# Design review: an antibody Fv against the trigger factor PPIase domain

The target was the FKBP-type PPIase domain of trigger factor, a ribosome-associated chaperone, from Chlorobaculum parvum.

Target sequence: GDTLIGDVTKLDADGNAVENGKNENHHFNLEYLPADNPFRMALEGRKAGDSVEVNVEPKEEGGEAIRYRVDVKEVKRLELP

The site combined a largely hydrophobic surface (V8, H26, F28, F39, V56, I66 and Y68), a helix and loop segment from E31 to P38, and a highly charged loop from E57 to G63. All structures and binding effects described here were computed, not measured.

Starting Fv: VH: QVQLQESGPGLVKPSETLSLTCTVSGFSVSNYLLHWVRQAPGKGLEWLGVIDPKEITHYNTPFTSRLTISVDTSKNQFSLKLSSVTAADTAVYYCARFDQGYFGHWGQGTLVTVSS VL: EIVLTQSPDFQSVTPKEKVTITCRASQSVLPLLHWYQQKPDQSPKLLIKHAYTLDSGIPSRFSGSGSGTDFTLTINSLEAEDAATYYCQQGGEYPGTFGQGTKLEIK

The predicted pose of the binder on its target:
């Protein structure tokens, strides 16, 4: 499975970075993420240099999404025996 | 409107298979990740495993050889089988609906006692 | 496996006081950290999802904060009905894990 490393920035409703909302060099081991994990869904197939918006909350009637931007820095493919 | 309800025998003999069914309403089992969680008396919550809409399963490490989670879409149910039980498997068993990381809807729980 | 460690394990509290419960993750869980309340003989009840967001119907005296590995549940003015066991939980990656729980009792 792929390991993706990226900087994750939480965004407010206007798309601006929120204070203390950045996690640098976060490691995503994609095959160990639940199928409905919003980061897995947004990041499968992405490459270094990509910038991806991720909405963490389901868009149910009356609900608001928690918005993130992931700036993909590295993608490592693990080949298993 | 969303409801989950566990059912099954409350007493299981050691070495036998614990078998539970979760009947759901207000949503389809084919559209959500569906989990089992248990709680031994006086203890904390322990995640057991999940089945997703493609019927792919993941089980917590101690249970990989004994646990089977399955779904019956025609009955809108999913189930748990835990083989070779011991007294350590005595617990309240919950089924729960998962939504992007959290459990917003739980069954009421059913106590299963493993008694020698 | 991501280990969630809560503090304290137990606290005897007085109504109207501010109560703080912490949850520390062994590695970053981003905001995919959730809080539950469980009263005796009841199912867990979701309080806070994604570190900060109160679930529908949860009183505003509850709040969540934190990022990465360090998270806090705060009850700003404790009510008698808040006596319960509280759990943090991560479900961002398998295996899903819960903290060991924090029991609050009314003094």
């Amino acid at each position: 499975g792929d390991t993706l490393i990226g900087d994750v920035t939480k965004l407010d409703a206007d798309g601006n970075a929120v204070e203390n909302g950045k996690n640098e060099n976060h490691h995503f081991n994609l095959e160990y993420l639940p199928a409905d994990n919003p980061f897995r869904m947004a990041l499968e197939g992405r490459k270094a240099g990509d910038s991806v918006e991720v909405n963490v909350e389901p868009k149910e009637e009356g609900g608001e999404a928690i918005r993130y931007r992931v700036d993909v820095k590295e993608v490592k493919r693990l080949e298993l025996p | 409107q969303v409801q989950l309800q566990e059912s099954g025998p409350g007493l299981v003999k050691p070495s036998e298979t614990l078998s539970l069914t979760c009947t759901v309403s207000g949503f389809s089992v084919s559209n959500y990740l569906l989990h089992w969680v248990r709680q031994a008396p006086g203890k904390g919550l322990e995640w057991l495993g999940v089945i997703d809409p493609k019927e792919i399963t993941h089980y917590n490490t101690p249970f990989t050889s004994r646990l089977t989670i399955s779904v019956d879409t025609s009955k809108n149910q999913f189930s748990l089988k835990l083989s070779s039980v011991t007294a350590a498997d005595t617990a309240v068993y919950y089924c729960a609906r998962f939504d992007q990381g959290y459990f917003g809807h739980w069954g009421q729980g059913t106590l299963v006692t493993v008694s020698s | 496996e991501i280990v969630l460690t809560q503090s304290p394990d137990f606290q005897s509290v007085t109504p109207k006081e501010k109560v703080t419960i912490t949850c520390r993750a062994s590695q970053s869980v981003l905001p995919l950290l959730h809080w539950y309340q469980q009263k005796p003989d009841q199912s867990p009840k979701l309080l806070i999802k994604h570190a900060y967001t109160l679930d529908s119907g949860i009183p505003s005296r509850f709040s969540g904060s934190g990022s990465g590995t360090d998270f806090t549940l705060t009850i700003n003015s404790l009510e008698a009905e808040d006596a319960a066991t509280y759990y943090c939980q991560q479900g961002g990656e398998y295996p899903g894990t819960f903290g060991q729980g924090t029991k609050l009792e009314i003094k």

Binder residues are marked HC (heavy chain) or LC (light chain) and numbered sequentially along each chain; unmarked residues belong to the target. Each mutant was compared with its parent sequence, the best design up to that point.

## 1. HC D99M + Q100K

In CDR-H3, HC D99 sat near the like-charged E60, while HC Q100 lay against D36 and P38 and made a backbone hydrogen bond to D36. Computed binding went up, and this mutant became the parent sequence. HC M99 only grazed D36, and HC K100 kept the hydrogen bond but left P38. The like-charge contact was gone, but the gain could not be assigned to either mutation alone.

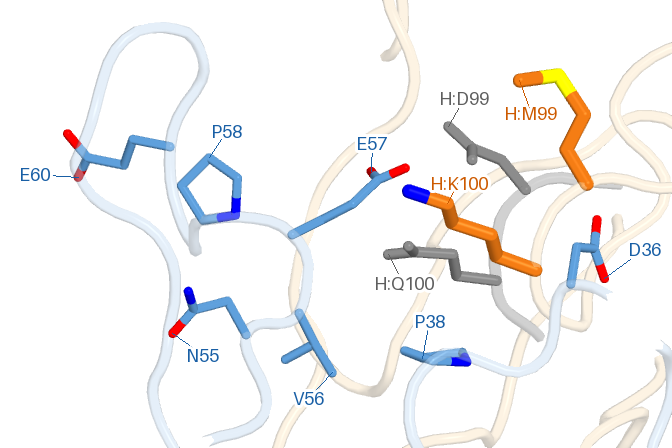
HC D99M + Q100K near D36, P38 and E60, with old side chains in gray, new ones in orange and target residues in blue. These views use one predicted model apiece and draw its polar contacts as dashes; a bond that most other predictions lack is treated as absent in the text.

## 2. HC I56R

HC I56, in CDR-H2, had no consistent contact with the target. The arginine mutant ranked far lower and was dropped. Its complex could not be modelled reliably, and the contacts of the parent sequence offered no explanation for the loss.

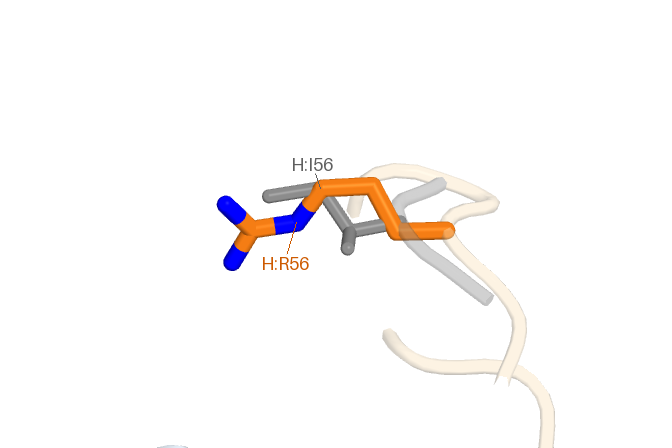
HC I56R, with no target residue close enough to be drawn.

## 3. LC E93Y + Y94F

In CDR-L3, LC E93 brushed Y32, L33 and P34. LC Y94 rested on Y32 and P34 and shared a backbone-to-backbone hydrogen bond with Y32. The pair was predicted to impair binding severely and was not kept. No dependable binding mode emerged. The added bulk, the lost charge or the missing tyrosine hydroxyl could each have contributed.

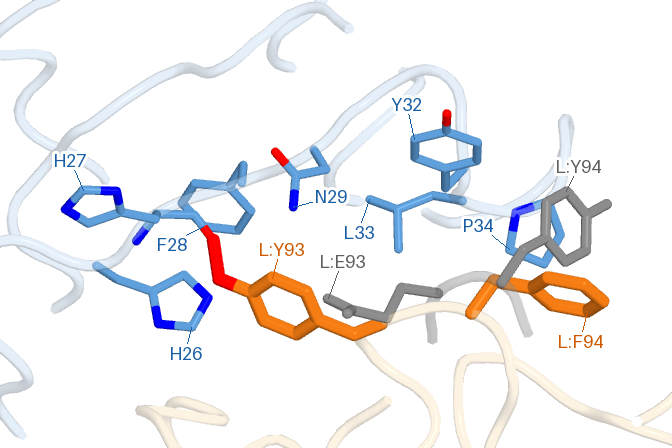
LC E93Y + Y94F beside target Y32, L33 and P34.

## 4. LC H50E + Y52I

In CDR-L2, LC H50 touched E57, and LC Y52 touched K59 and I66. Computed binding stayed about level, so the parent sequence stood. LC E50 lay against V56 and P58, LC I52 lost steady contact, and HC R97 gained a salt bridge to E60. Gains and losses around the charged loop may have balanced.

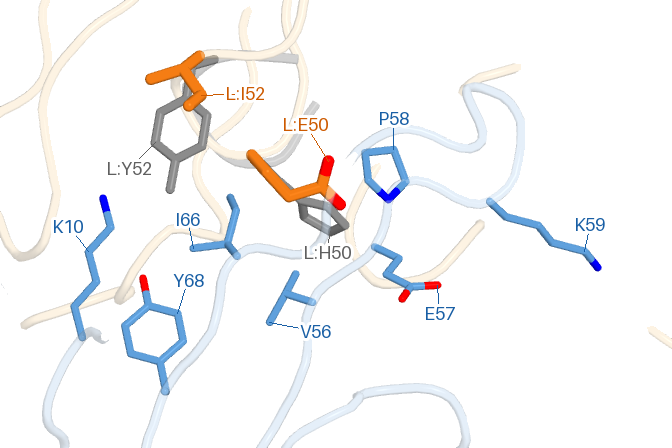
LC H50E + Y52I with target V56, E57, P58, K59 and I66.

## 5. LC P31F + Y94F

LC P31, in CDR-L1, nestled against F39, V56 and Y68, while LC Y94 contacted Y32 and P34. Computed binding went down sharply, and the mutant was discarded. Its position on the target was uncertain. Phenylalanine may have been too large for the space occupied by the compact, rigid proline, although LC Y94F could also have been responsible.

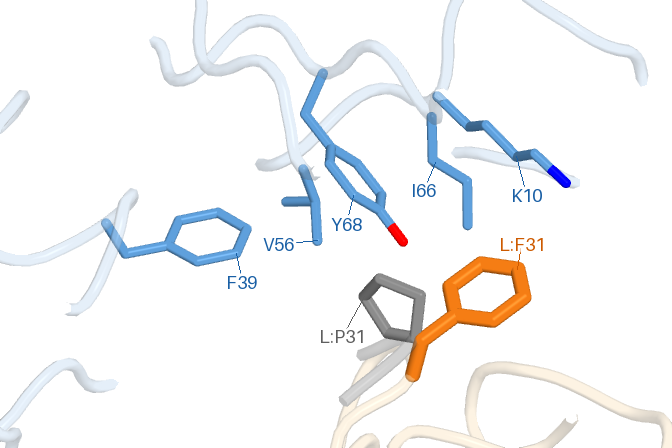
LC P31F among target F39, V56, I66 and Y68.

## 6. LC L30N + E93W

LC L30, in CDR-L1, reached V8, N23, H26, F28 and F39, whereas LC E93 only skimmed Y32 to P34. The combination was predicted to be very harmful and was not retained. No trustworthy complex resulted. A polar amide would probably suit this hydrophobic patch poorly, but its effect could not be separated from that of the bulky tryptophan.

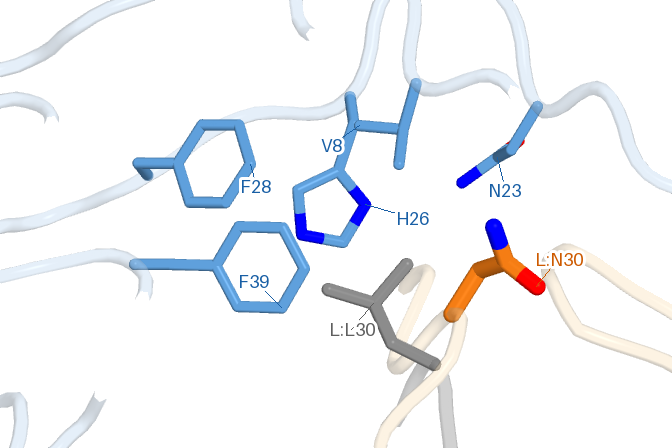
LC L30N facing target V8, N23, H26, F28 and F39.

## 7. HC K100Q + LC G92F

HC K100 contacted D36, and LC G92, in CDR-L3, offered only a backbone hydrogen bond to N37. This mutant ranked far higher and became the parent sequence. LC F92 kept that bond and set its ring against H26, F28, L33 and F39, while HC Q100 regained P38. Covering hydrophobic surface that glycine could not reach was the likeliest reason, though neither mutation was tested alone.

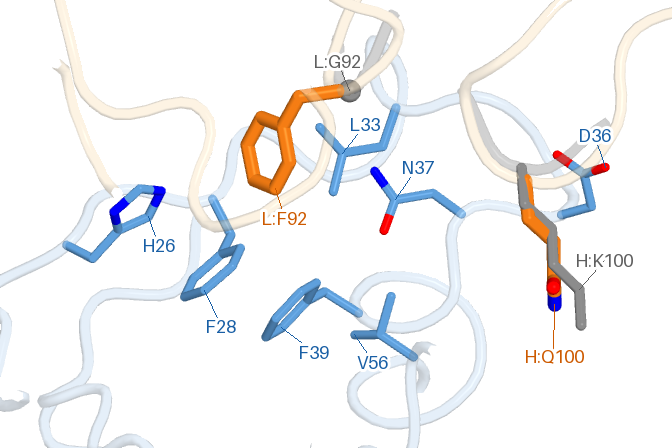
HC K100Q + LC G92F with target H26, F28, L33, D36, N37 and F39.

## 8. HC D52V

HC D52, in CDR-H2, made glancing contact with A35. Valine was predicted to be harmless but brought no gain and was not adopted. It made no lasting contact, suggesting that this position contributed little to the interface.

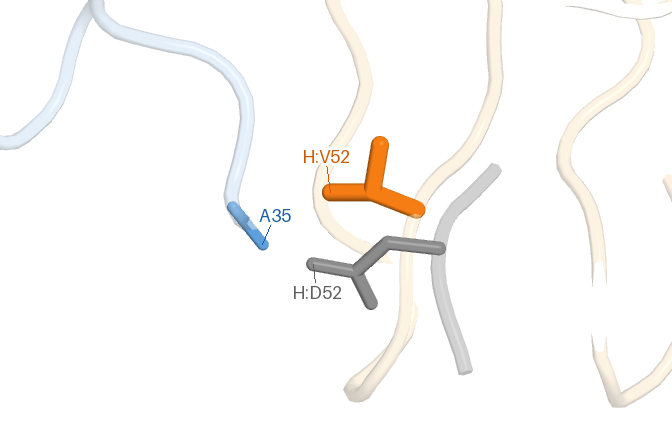
HC D52V near target A35.

## 9. HC F98T + M99D

HC F98, in CDR-H3, lay against P34 and D36, and HC M99 grazed D36. The ranking hardly moved, and the parent sequence was retained. HC T98 hydrogen-bonded to D36, and HC D99 formed a salt bridge with K59. These polar contacts may have offset the lost aromatic packing. With K59 next to E60, the loop offered an acidic side chain both attraction and repulsion.

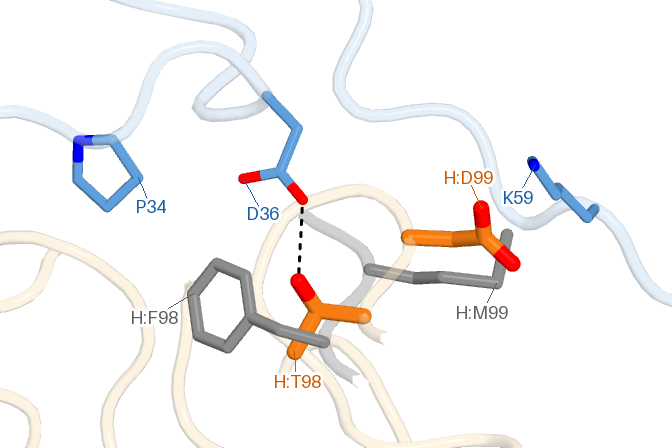
HC F98T + M99D with target P34, D36 and K59.

## 10. HC L33N

HC L33, in CDR-H1, rested on P34 and D36. Asparagine was predicted to impair binding and was rejected. HC N33 hydrogen-bonded to D36 but left P34, and HC F98 lost its packing against D36. The new bond apparently did not repay the loss of leucine's nonpolar surface.

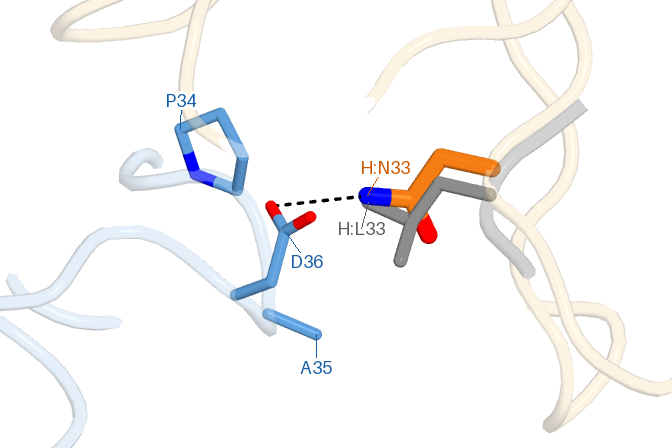
HC L33N beside target P34, A35 and D36.

## 11. LC V29I + G96L

Neither LC V29 in CDR-L1 nor LC G96 in CDR-L3 touched the target consistently. Computed binding was essentially unchanged, and neither mutation was kept. LC I29 remained out of contact and LC L96 only just reached P34, so the added bulk probably buried little target surface.

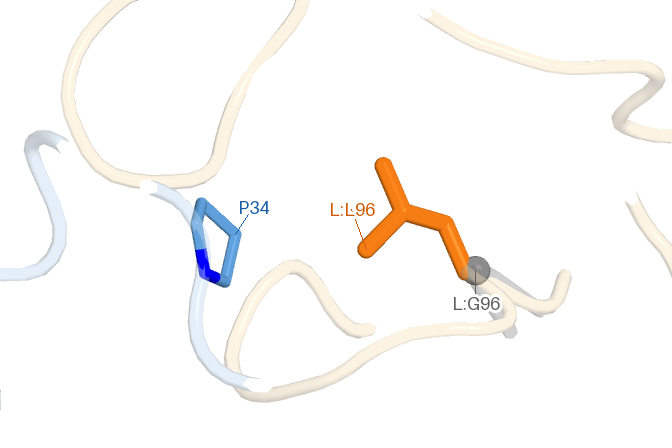
LC G96L near target P34.

## 12. LC Y52Q + G91I

LC Y52 hydrogen-bonded to K10 and leaned on I66, while LC G91, in CDR-L3, brushed P34 and N37. The mutant ranked about level with the parent sequence, which stayed in place. LC Q52 held I66 but lost K10, LC I91 met P34, and LC F92 left H26. The new packing may have compensated for these losses.

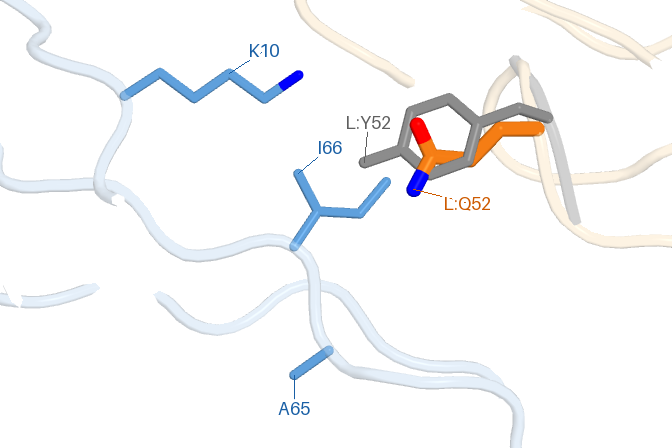
LC Y52Q with target K10, A65 and I66.

## 13. HC Q100Y

HC Q100 lay against D36 and P38, with its backbone hydrogen bond to D36. With tyrosine, computed binding went down slightly, and the mutation was left out. HC Y100 kept the bond but exchanged P38 for E57, P58 and E61. A large ring on the charged loop may have been worth less than the contacts it displaced.

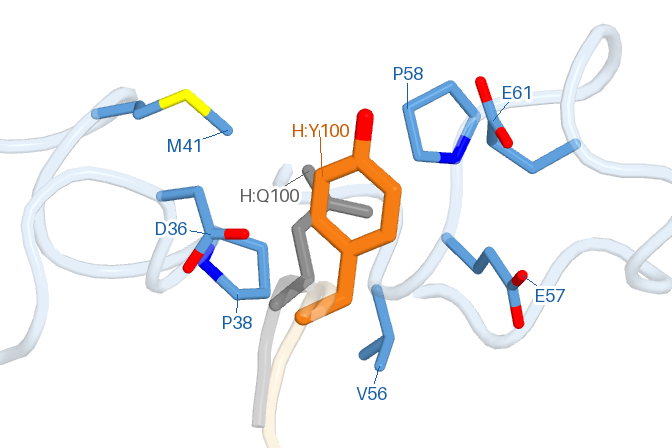
HC Q100Y among target D36, P38, E57, P58 and E61.

## 14. LC F92L + Y94H

LC F92 covered H26, F28, L33 and F39, and LC Y94 engaged Y32 and P34. The double mutant ranked far lower and was set aside. It could not be placed on the target with confidence. Smaller side chains may have weakened the CDR-L3 packing at either position or both. Every mutant that altered LC Y94 fared badly, but each also carried a second mutation.

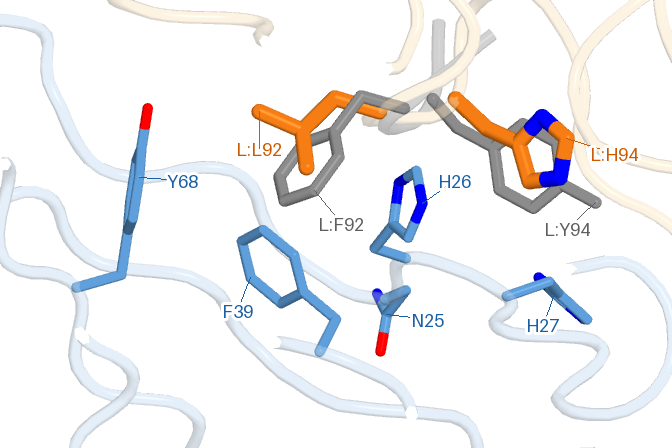
LC F92L + Y94H, with the old binder laid onto the new pose, near target N25, H26, H27, F39 and Y68.

## 15. HC M99D + LC Y52I

HC M99 lightly touched D36, and LC Y52 contacted K10 and I66. The pair was predicted to be neutral and was not carried forward. HC D99 again formed a salt bridge with K59, while LC I52 kept I66 without the bond to K10. That bond therefore seemed dispensable, and aspartate at HC position 99 seemed tolerable in this setting.

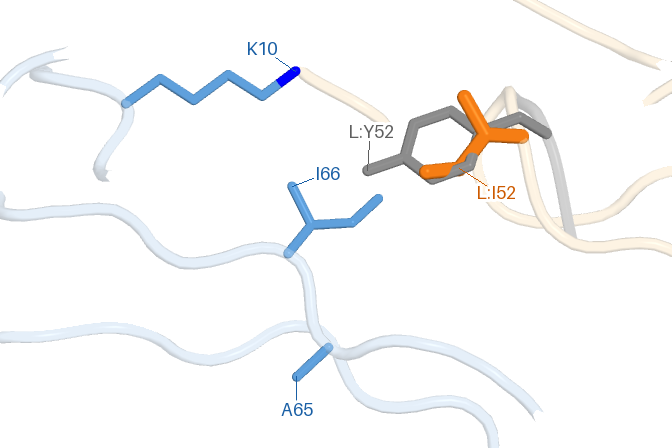
LC Y52I with target K10, A65 and I66.

## 16. HC Q100V

HC Q100 touched D36 and P38 and made a backbone hydrogen bond to D36. Valine was predicted to be slightly helpful and entered the parent sequence. HC V100 preserved the bond and packed against P38 and K59. Nearby, HC M99 settled against K59 and E60, and HC R97 formed a salt bridge with E60. Since that bridge had also appeared in neutral mutants, a compact nonpolar fit against P38 was a more plausible source of the small gain.

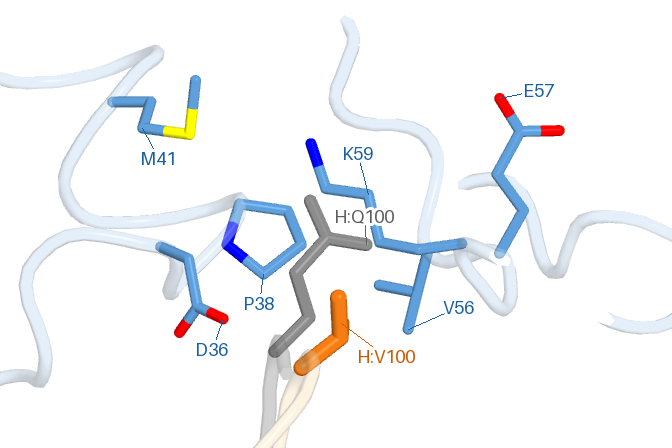
HC Q100V beside target D36, P38 and K59.

## 17. HC L33V + M99E

HC L33 lay against P34 and D36, and HC M99 against K59 and E60. Computed binding went down steeply, leaving the parent sequence unchanged. HC V33 scarcely reached D36, and although HC E99 formed a salt bridge with K59, the bridge from HC R97 to E60 disappeared. The shorter valine was a plausible cause, consistent with HC L33N, but the glutamate may have contributed.

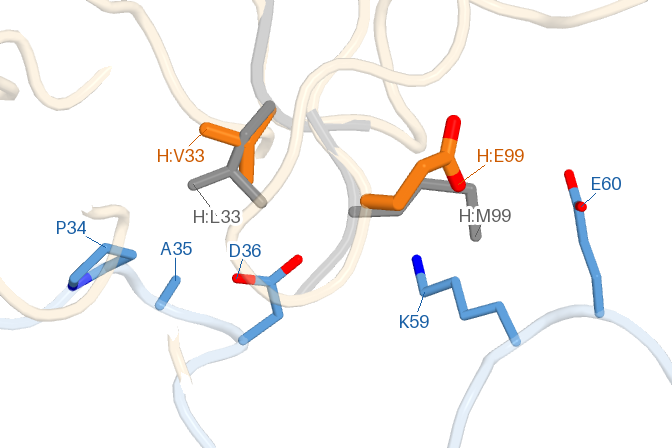
HC L33V + M99E with target P34, D36, K59 and E60.

## The best design and what the target wants

Mutant 16 was the best design overall and ranked far higher than the start. It carried HC D99M + HC Q100V + LC G92F, and its interface was predicted with confidence.

Final Fv: VH: QVQLQESGPGLVKPSETLSLTCTVSGFSVSNYLLHWVRQAPGKGLEWLGVIDPKEITHYNTPFTSRLTISVDTSKNQFSLKLSSVTAADTAVYYCARFMVGYFGHWGQGTLVTVSS VL: EIVLTQSPDFQSVTPKEKVTITCRASQSVLPLLHWYQQKPDQSPKLLIKHAYTLDSGIPSRFSGSGSGTDFTLTINSLEAEDAATYYCQQGFEYPGTFGQGTKLEIK

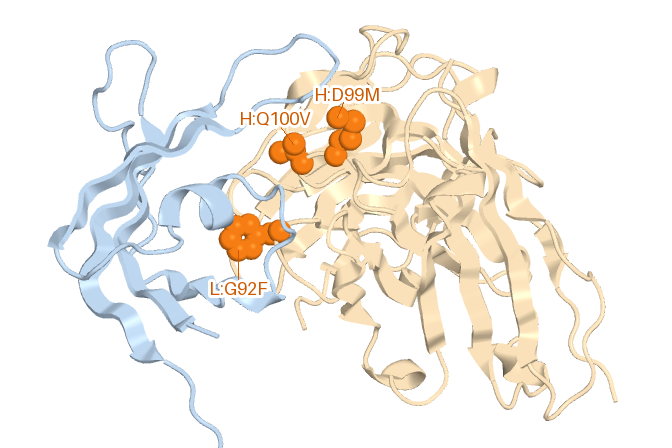
The final complex, with the target in pale blue, the binder in pale orange and side chains that differ from the start as orange spheres.

The predictions favored nonpolar light-chain side chains across the hydrophobic surface. LC L30 covered V8, H26, F28 and F39, the compact LC P31 met V56, I66 and Y68, and the aromatic LC F92 spanned H26, F28, L33 and F39. They also favored keeping LC Y94 against Y32 and P34. Backbone hydrogen bonds from LC Y94, HC V100 and LC F92 held Y32, D36 and N37, respectively.

On the heavy chain, the predictions favored leucine's nonpolar reach at HC position 33, against P34 and D36, and mildly preferred a small hydrophobic residue at HC position 100. HC position 52 tolerated valine, and HC positions 98 and 99 and LC positions 50 and 52 accepted quite different chemistry in paired mutations.

The predictions argued against a shorter or polar residue in place of HC L33, arginine in place of HC I56 and, weakly, tyrosine at HC position 100. They also disfavored the replacements tried for LC L30, P31, F92, E93 and Y94, although that evidence came only from double mutants. Overall, computed binding benefited more from well-fitted hydrophobic packing than from extra hydrogen bonds or salt bridges.